# Reading a minibinder interface on a fish Ig-like domain

The target was an Ig-like domain-containing protein from the fish group Percomorphaceae; the sequence may represent just one domain.

Target sequence: MAAHLIQDQLSVTRRVGESVSFRCQSDKCDNNDHLYWYQIKDTETFRLVLDVDRRSCKIDESFDHPQKDDFSVANKTNDCEFEIQRVKLLHAATYFCGCWEKAAGRGYDIFGSGTKLFVTDEQVVKPVVSVYPAASRAHLEGRSSLLCVASAMFPPLVRFSWIRRKEDQEEWVPAEGEQLELRESGRTAAILLVERDDRHTYKYRCSVQHEGGTVEAQTEQGNEGLVTVFSSDSASCGDAVKESRGAED

The binder was a helical miniprotein of 89 residues.

Starting sequence: MKKFMRRTLRFLLMFLEMPLDHPDGVNIEEVEEALEQIEKEVEKYNDDDDDDDDEETKKAFEEFKKEVEEAESLEEVKDALEDFLDKFD

Backbone model:
Amino acid sequence: MAAHLIQDQLSVTRRVGESVSFRCQSDKCDNNDHLYWYQIKDTETFRLVLDVDRRSCKIDESFDHPQKDDFSVANKTNDCEFEIQRVKLLHAATYFCGCWEKAAGRGYDIFGSGTKLFVTDEQVVKPVVSVYPAASRAHLEGRSSLLCVASAMFPPLVRFSWIRRKEDQEEWVPAEGEQLELRESGRTAAILLVERDDRHTYKYRCSVQHEGGTVEAQTEQGNEGLVTVFSSDSASCGDAVKESRGAED
Amino acid sequence: MKKFMRRTLRFLLMFLEMPLDHPDGVNIEEVEEALEQIEKEVEKYNDDDDDDDDEETKKAFEEFKKEVEEAESLEEVKDALEDFLDKFD
């Protein structure tokens, strides 16, 4: 699997007439290569937008895009950013960047994960994030399921990530496991399926990336939301256990 | 093959590898629309004809488009796209 470009903006929300710029960290791009931008409108329209000469921070070609007169490029610090100076409703879309990977030998085209532009008067509101152990273990032989729910937010777009640590250690690392996502009116949920380790009990935590900031799962009391997945060597039944930690137990 | 064609087609391949229920997934009609955009951009360079392998690439692209039109599934579209891209490795 090839490397990817970092687009650190998951989404950007703007009102009509405001300006927006889209970041793409292009340090992995071949020095002589241009940065390409693509537009996708909720899987209805796919378009190549333009390419950027990264040395001059100028549009090289606009590929006859219907909205080409609305697009520009801005030099921001060490990066060239794709820009729309006056946002219109028709600009609502997800924008992706791509380039040729800098490599000693044979390289690859690599792409960002996209930034979604919401065009609206609505205010950005961070999600409320909760984590739960799954109620039913009968469906997941030998595995535990963990549920993370993001709600009460705008825009309704998030990226879930799970971290874990061994119970007796301090270091958090990315969690392994199959992740499934579900979207339901005003809420988004992620389910992480994990296999129990023979010898180690792990604590899991869900983090949610959102336009308004990253939010860690919490209890109703505002304490750290953790789920414990016991080792298979434990005498306990092995399902995840929701924890609440504060100044007191 | 023109850089924009290769990159755009590899970008499409990324979406074709997504699960069918993924919110960013694509369908055959979206692939066909992308191919029309590519074809229009390629035609901008035909008047000068300053690259002799453009005609070979154009012929291969037309064969690829036919395979997409005849495809009965997204897997067939993905296979055709991979085969076309392999010609430029």
């Amino acid at each position: 699997m090839a490397a990817h470009l970092i687009q650190d903006q998951l989404s950007v929300t703007r009102r009509v007439g405001e300006s927006v710029s889209f970041r793409c960290q292009s340090d992995k791009c071949d020095n002589n290569d241009h940065l390409y931008w693509y537009q996708i409108k909720d899987t209805e329209t796919f378009r190549l937008v333009l390419d950027v000469d990264r040395r001059s921070c100028k549009i090289d070609e606009s590929f006859d895009h219907p909205q080409k007169d609305d697009f520009s490029v801005a030099n921001k610090t060490n990066d060239c950013e794709f820009e729309i100076q006056r946002v219109k409703l028709l600009h609502a879309a997800t924008y992706f960047c791509g380039c040729w990977e800098k490599a000693a030998g044979r390289g690859y085209d690599i792409f960002g994960s996209g930034t979604k532009l919401f065009v609206t008067d609505e205010q950005v509101v961070k999600p409320v994030v909760s984590v739960y152990p799954a109620a039913s273990r009968a469906h997941l032989e030998g595995r535990s399921s963990l549920l993370c729910v993001a709600s009460a937010m705008f825009p309704p777009l998030v990226r879930f990530s799970w971290i874990r640590r061994k119970e007796d250690q301090e270091e958090w690392v990315p969690a392994e496991g199959e992740q499934l996502e579900l979207r339901e009116s005003g809420r988004t949920a992620a389910i992480l399926l994990v296999e129990r380790d023979d010898r180690h009990t792990y604590k899991y935590r869900c983090s949610v990336q959102h336009e308004g900031g990253t939010v860690e799962a919490q209890t109703e009391q505002g304490n750290e939301g953790l789920v414990t997945v016991f080792s298979s060597d434990s005498a306990s039944c092995g399902d995840a256990v929701k924890e609440s930690r504060g100044a007191e137990d | 093959m023109k850089k924009f064609m290769r990159r755009t087609l590899r970008f499409l391949l990324m979406f074709l590898e997504m699960p069918l229920d993924h919110p960013d997934g694509v369908n055959i009609e979206e692939v066909e629309e992308a191919l029309e955009q590519i074809e229009k951009e390629v035609e901008k360079y035909n008047d000068d004809d300053d690259d002799d392998d453009d005609e070979e690439t154009k012929k291969a692209f037309e064969e690829f488009k036919k395979e997409v039109e005849e495809a009965e599934s997204l897997e067939e579209v993905k296979d055709a796209l991979e085969d076309f891209l392999d010609k430029f490795d």

The site was a face of strands and loops, where the target's Tyr36, Tyr38, Ile40, Phe46, Phe96 and Phe111 formed a largely aromatic surface bordered by acidic residues such as Asp33 and Asp109. The binder's first helix lay across it, with the second alongside. All structures and binding effects here were inferred by computation, not observed. Each trial made substitutions in the incumbent, the best design up to that point.

## 1. M14Y and D24Y

It seemed that M14Y and D24Y together favored predicted binding. In the binder's first helix, Met14 had rested on the target's Phe111; Tyr14 also reached Phe96 and hydrogen-bonded to the Gly112 backbone. In a binder loop, Asp24 had only grazed the target's Thr43, whereas Tyr24 lay against Ile40, Thr94 and Phe96 and hydrogen-bonded to Thr94.

Tyrosine can cover a nonpolar surface while bonding at its edge, which plausibly helped. The pose also shifted, and neither substitution could be credited alone. Both were kept.

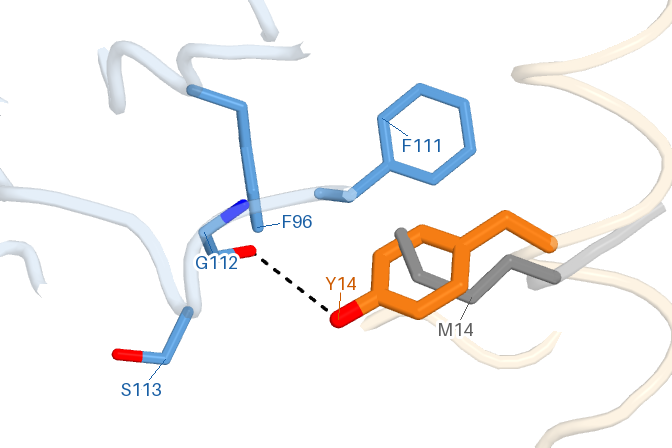
M14Y beside the target's Phe96, Phe111 and Gly112, with the old side chain gray, the new one orange and target residues blue. Each close-up shows one of several predicted models, with close polar atoms joined by dashes; a bond that most other predictions lack is treated as absent in the text.

## 2. F4M, L12H and D89N

On this prediction, F4M, L12H and D89N would make binding much weaker. The binder's Phe4 had contacted the target's Leu48 and Phe63, and Leu12 had met Phe46, while terminal Asp89 had no consistent partner. The variant could not be placed reliably, so disrupted nonpolar packing was only a likely explanation. The incumbent stayed.

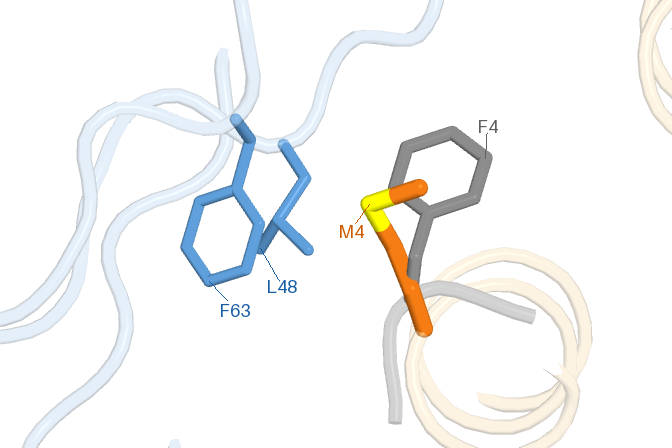
F4M with the target's Leu48 and Phe63.

## 3. T8M, Y14H and E30S

T8M, Y14H and E30S appeared detrimental to predicted binding. The binder's Met8 extended beyond Thr8's partner, target Phe46, to Arg47 and Leu48. His14, however, retained only Phe111, giving up Phe96 and the Gly112 hydrogen bond. Ser30 lost Glu30's faint touch on target Thr45, and binder Lys3 lost its salt bridges to Asp51 and Asp60. These losses apparently outweighed methionine's longer reach, and the set was dropped.

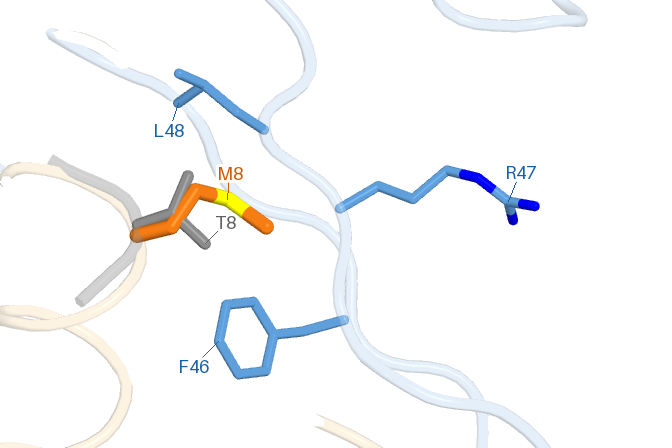
T8M with the target's Phe46, Arg47 and Leu48.

## 4. Y14M, F15L and Y45F

With Y14M, F15L and Y45F, the binder was predicted to outperform the incumbent. Binder Leu15 touched both Ile40 and Phe46 of the target, where Phe15 had touched only Ile40. Met14 fell back to Phe111 alone, and Phe45, lacking a hydroxyl, lost Tyr45's hydrogen bond to target Glu61. Binder Arg6 and Arg7 gained salt bridges to Asp109 and Asp33, respectively, while Lys3 lost its own.

Branched leucine may have fitted better, but these mixed changes did not identify the cause. All three substitutions were carried forward.

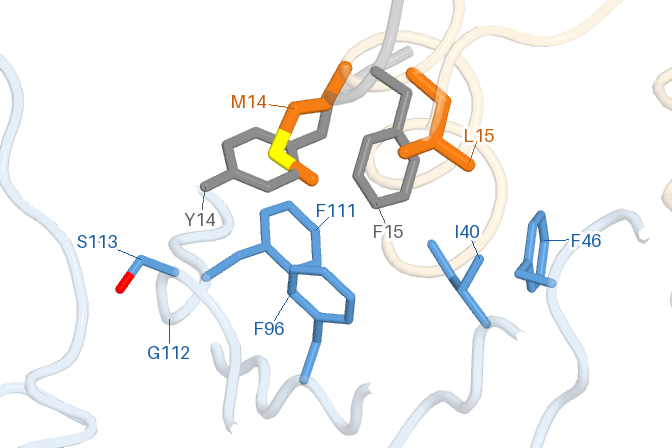
Y14M and F15L with the target's Ile40, Phe46, Phe96 and Phe111.

## 5. F11K, Y24W and K44H

It seemed that F11K, Y24W and K44H were strongly unfavorable to predicted binding. The binder's Phe11 had nestled among the target's Tyr38, Ile40, Phe46, Phe96 and Phe111. Tyr24 had hydrogen-bonded to target Thr94, and Lys44 had paired with Glu61 and Asp64. No trustworthy pose emerged. Burying a lysine's charge would be costly, though any of the three could have contributed. None was kept.

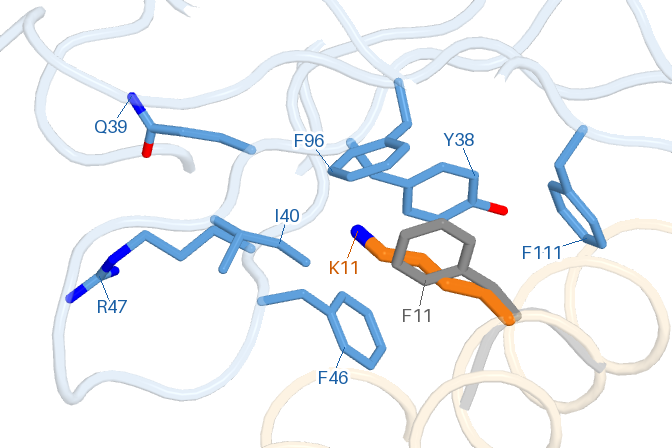
F11K, laid onto the earlier design's pose, among the target's Tyr38, Ile40, Phe46, Phe96 and Phe111.

## 6. F11T

On this prediction, F11T alone would weaken binding greatly. Again the binder found no dependable placement. Small, polar threonine probably could not fill the target's aromatic pocket as Phe11 had. The incumbent stood.

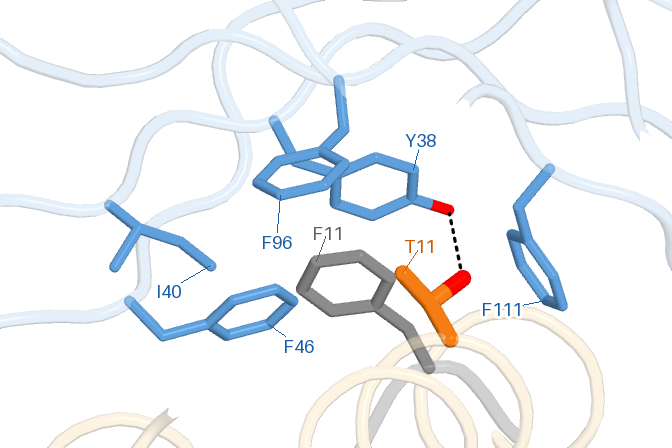
F11T with the target's Tyr38, Ile40, Phe46, Phe96 and Phe111.

## 7. R7L

R7L appeared inconsequential for predicted binding. The binder's Arg7 had formed salt bridges with target Asp33 and Asp109 and lain against Tyr36, Cys99 and Phe111. In a shifted pose, Leu7 contacted Tyr36 and Leu48, and its backbone hydrogen-bonded to Tyr38. Binder Lys3 meanwhile paired with Asp51, Asp60 and Glu61, perhaps compensating for the lost charge. Arg7 was retained.

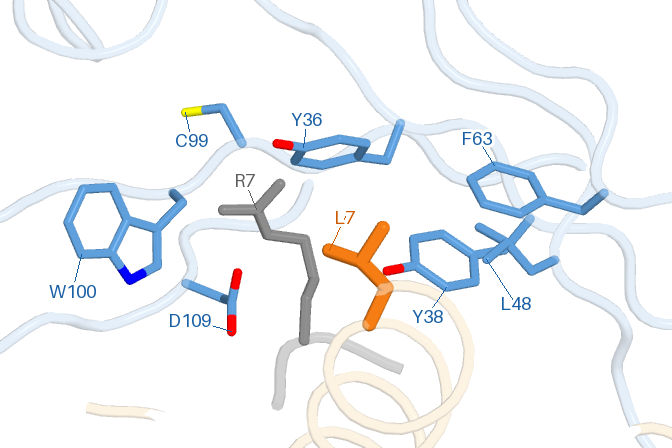
R7L with the target's Tyr36, Tyr38, Leu48 and Asp109.

## 8. R7A and F11L

With R7A and F11L, the binder was predicted to fall far below the incumbent. Alanine removed the charge that had paired with the target's Asp33 and Asp109, while leucine removed the ring from its pocket. The resulting pose was too uncertain to interpret, and the two effects could not be separated. Both were discarded.

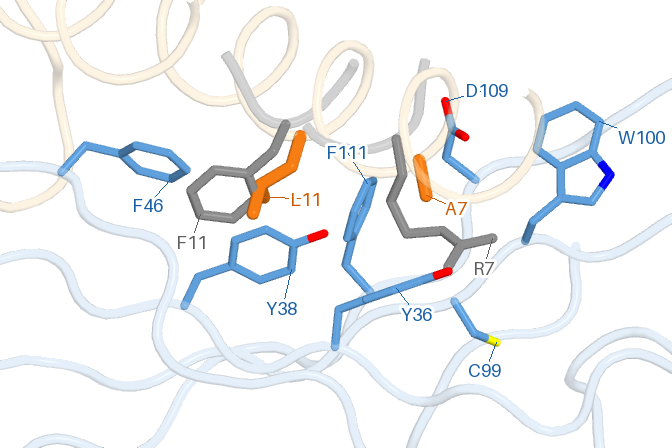
R7A and F11L with the target's Tyr36, Tyr38, Phe46, Asp109 and Phe111.

## 9. M14Y

It seemed that M14Y, placed in the incumbent, favored predicted binding. Where Met14 had met only the target's Phe111, Tyr14 again added Phe96 and the Gly112 backbone hydrogen bond. Binder Lys3 regained Asp51 and Asp60, although Arg6 lost Asp109.

This trial isolated the tyrosine, whose ring and hydroxyl probably both suited this edge of the pocket. It also suggested that trial 4 had improved despite Y14M. Tyr14 joined the incumbent.

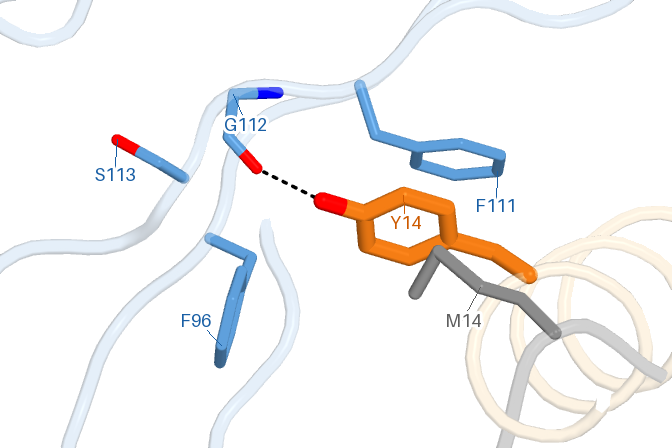
M14Y with the target's Phe96, Phe111, Gly112 and Ser113.

## 10. K3G and F11W

On this prediction, K3G and F11W would make binding far weaker. Binder Gly3 lost Lys3's salt bridges to target Asp51 and Asp60, along with its packing on Tyr36 and Phe63. Trp11 kept the pocket's aromatic partners but lost Ile40, as did binder Leu15, and the pose moved. An oversized ring or the missing lysine could have been responsible. Neither substitution was kept.

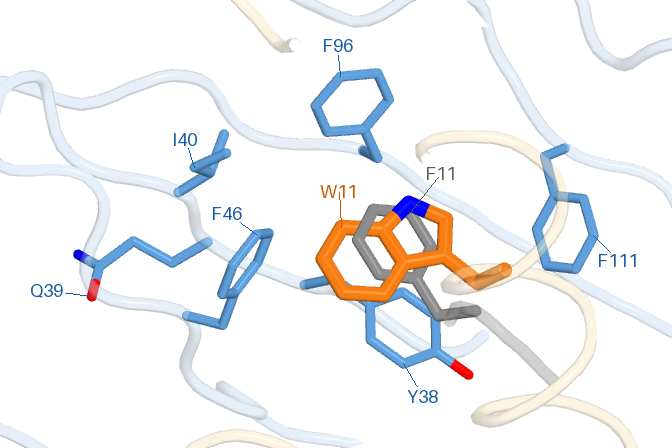
F11W with the target's Tyr38, Ile40, Phe46, Phe96 and Phe111.

## 11. F4W and R7Y

F4W and R7Y appeared highly detrimental to predicted binding. Binder Trp4 kept Phe4's contact with target Leu48 but lost Phe63. Tyr7 lay against Tyr36 and Trp100, without Arg7's salt bridges. Since Leu7 had been tolerated, lost charge alone seemed an insufficient explanation; ring bulk at either position may have mattered. The incumbent remained.

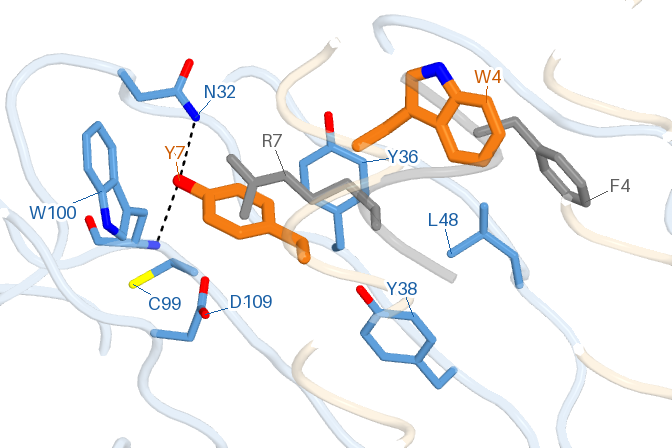
R7Y and F4W with the target's Tyr36, Leu48, Trp100 and Asp109.

## 12. F11Y

With F11Y, the binder was predicted to underperform the incumbent by a wide margin. One added hydroxyl left it without a credible pose. The target's pocket presumably had no room or suitable partner for that group, so Phe11 stayed.

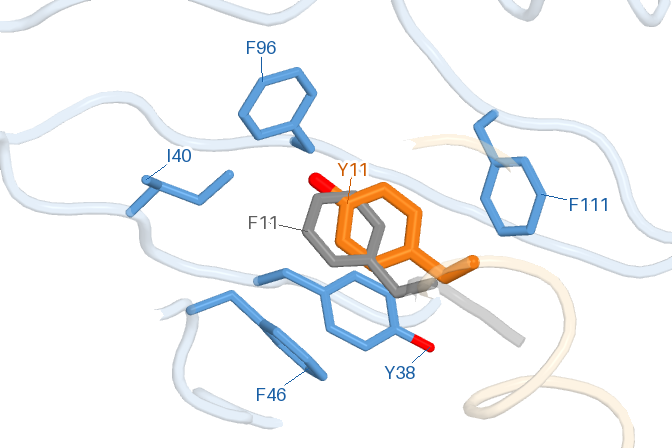
F11Y with the target's Tyr38, Ile40, Phe46, Phe96 and Phe111.

## 13. F11L

It seemed that F11L by itself was very unfavorable to predicted binding. Binder Leu11 touched the same target residues as Phe11, so the contacts at this position did not explain the drop. The pose shifted, and binder Lys3 lost Asp51 and Asp60. Leucine is nonpolar, but perhaps could not reproduce the fit of a flat ring. It was rejected.

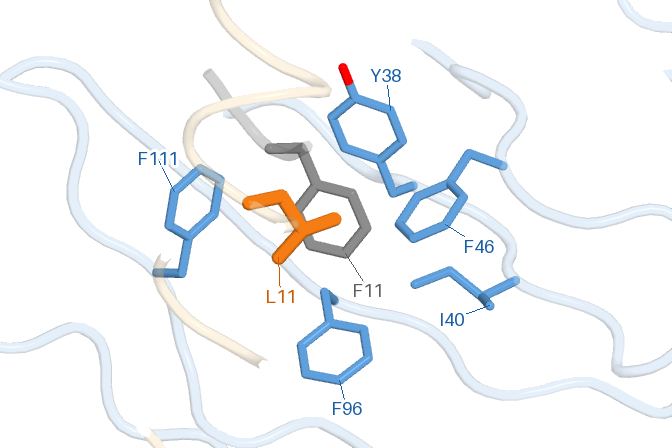
F11L with the target's Tyr38, Ile40, Phe46, Phe96 and Phe111.

## 14. F11A

On this prediction, F11A would make binding much weaker. Binder Ala11 remained near the target's aromatic residues but lost Ile40, and binder Tyr24 lost both Phe96 and its hydrogen bond to Thr94. A methyl group likely left the pocket underfilled. Phe11 was retained.

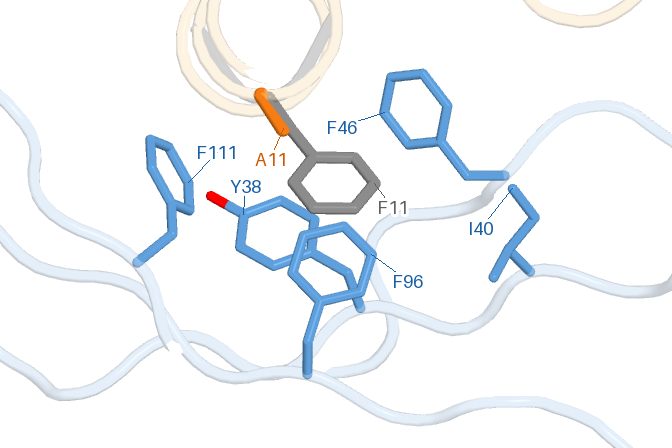
F11A with the target's Tyr38, Ile40, Phe46, Phe96 and Phe111.

## 15. E41D and D86G

E41D and D86G appeared to make little difference to predicted binding. In the binder's second helix, the shorter Asp41 preserved Glu41's salt bridge to target Arg47. In the fourth, Gly86 gave up Asp86's pairing with target Arg106, suggesting that this bridge contributed little. The incumbent was unchanged.

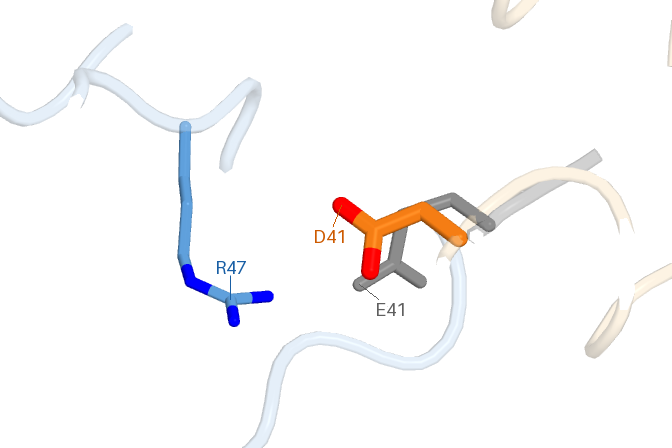
E41D with the target's Arg47.

## 16. L12M and A34N

With L12M and A34N, the binder was predicted to do far worse than the incumbent. Binder Met12 contacted target Phe46, as Leu12 had. Asn34 pressed against Thr45 and Phe46, which Ala34 had only brushed, and binder Arg7 lost Asp33 while gaining Trp100. Crowding a polar amide against Phe46 may have hurt, but these modest changes did not clearly account for so large a drop. Both were discarded.

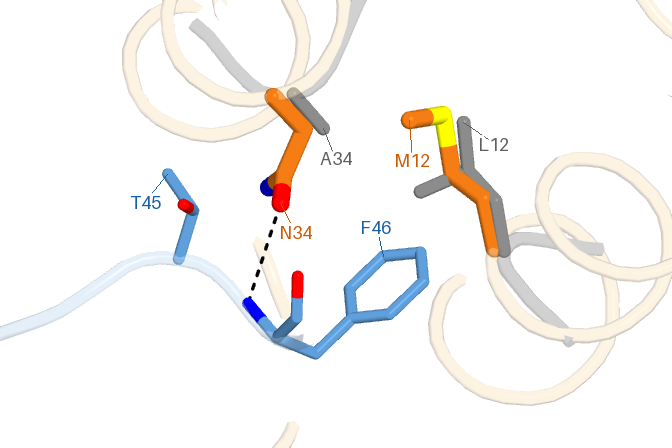
A34N and L12M with the target's Thr45 and Phe46.

## The best design

The design from trial 9 was the best overall, carrying M14Y, F15L, D24Y and Y45F. Its predicted binding was far better than the starting design's, and its interface was modelled with confidence.

Final sequence: MKKFMRRTLRFLLYLLEMPLDHPYGVNIEEVEEALEQIEKEVEKFNDDDDDDDDEETKKAFEEFKKEVEEAESLEEVKDALEDFLDKFD

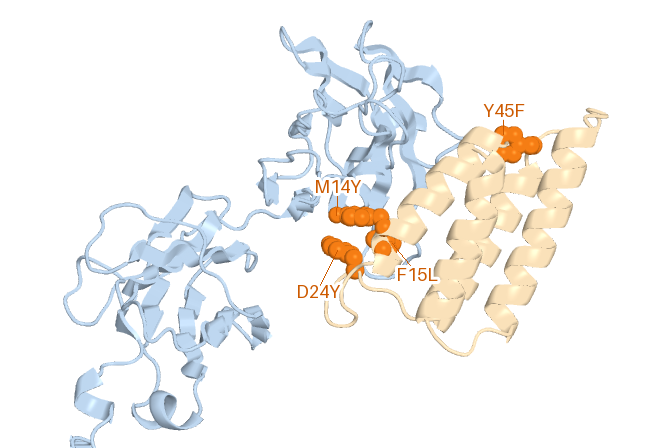
The final complex, with the target pale blue, the binder pale orange and side chains differing from the start as orange spheres.

## What this target wanted from a binder

Above all, the predictions favored phenylalanine at binder position 11, amid the target's Tyr38, Ile40, Phe46, Phe96 and Phe111. Threonine, alanine, leucine and tyrosine each did far worse alone, as did combinations containing lysine or tryptophan.

Around that anchor they favored Tyr14, whose ring met the target's Phe96 and Phe111 while it hydrogen-bonded to Gly112. Binder Tyr24 near target Thr94 and Leu15 near Ile40 and Phe46 also belonged to improved designs, though neither was tested alone. Binder Phe4 and Leu12 supplied further nonpolar packing.

At the rim, binder Lys3 and Arg7 complemented the target's acidic residues, although leucine could replace Arg7 and the Asp86 salt bridge seemed dispensable. The predictions argued most firmly against altering Phe11 and, more tentatively, against bulkier rings at binder positions 4 and 7 or new polar side chains beside the target's Phe46.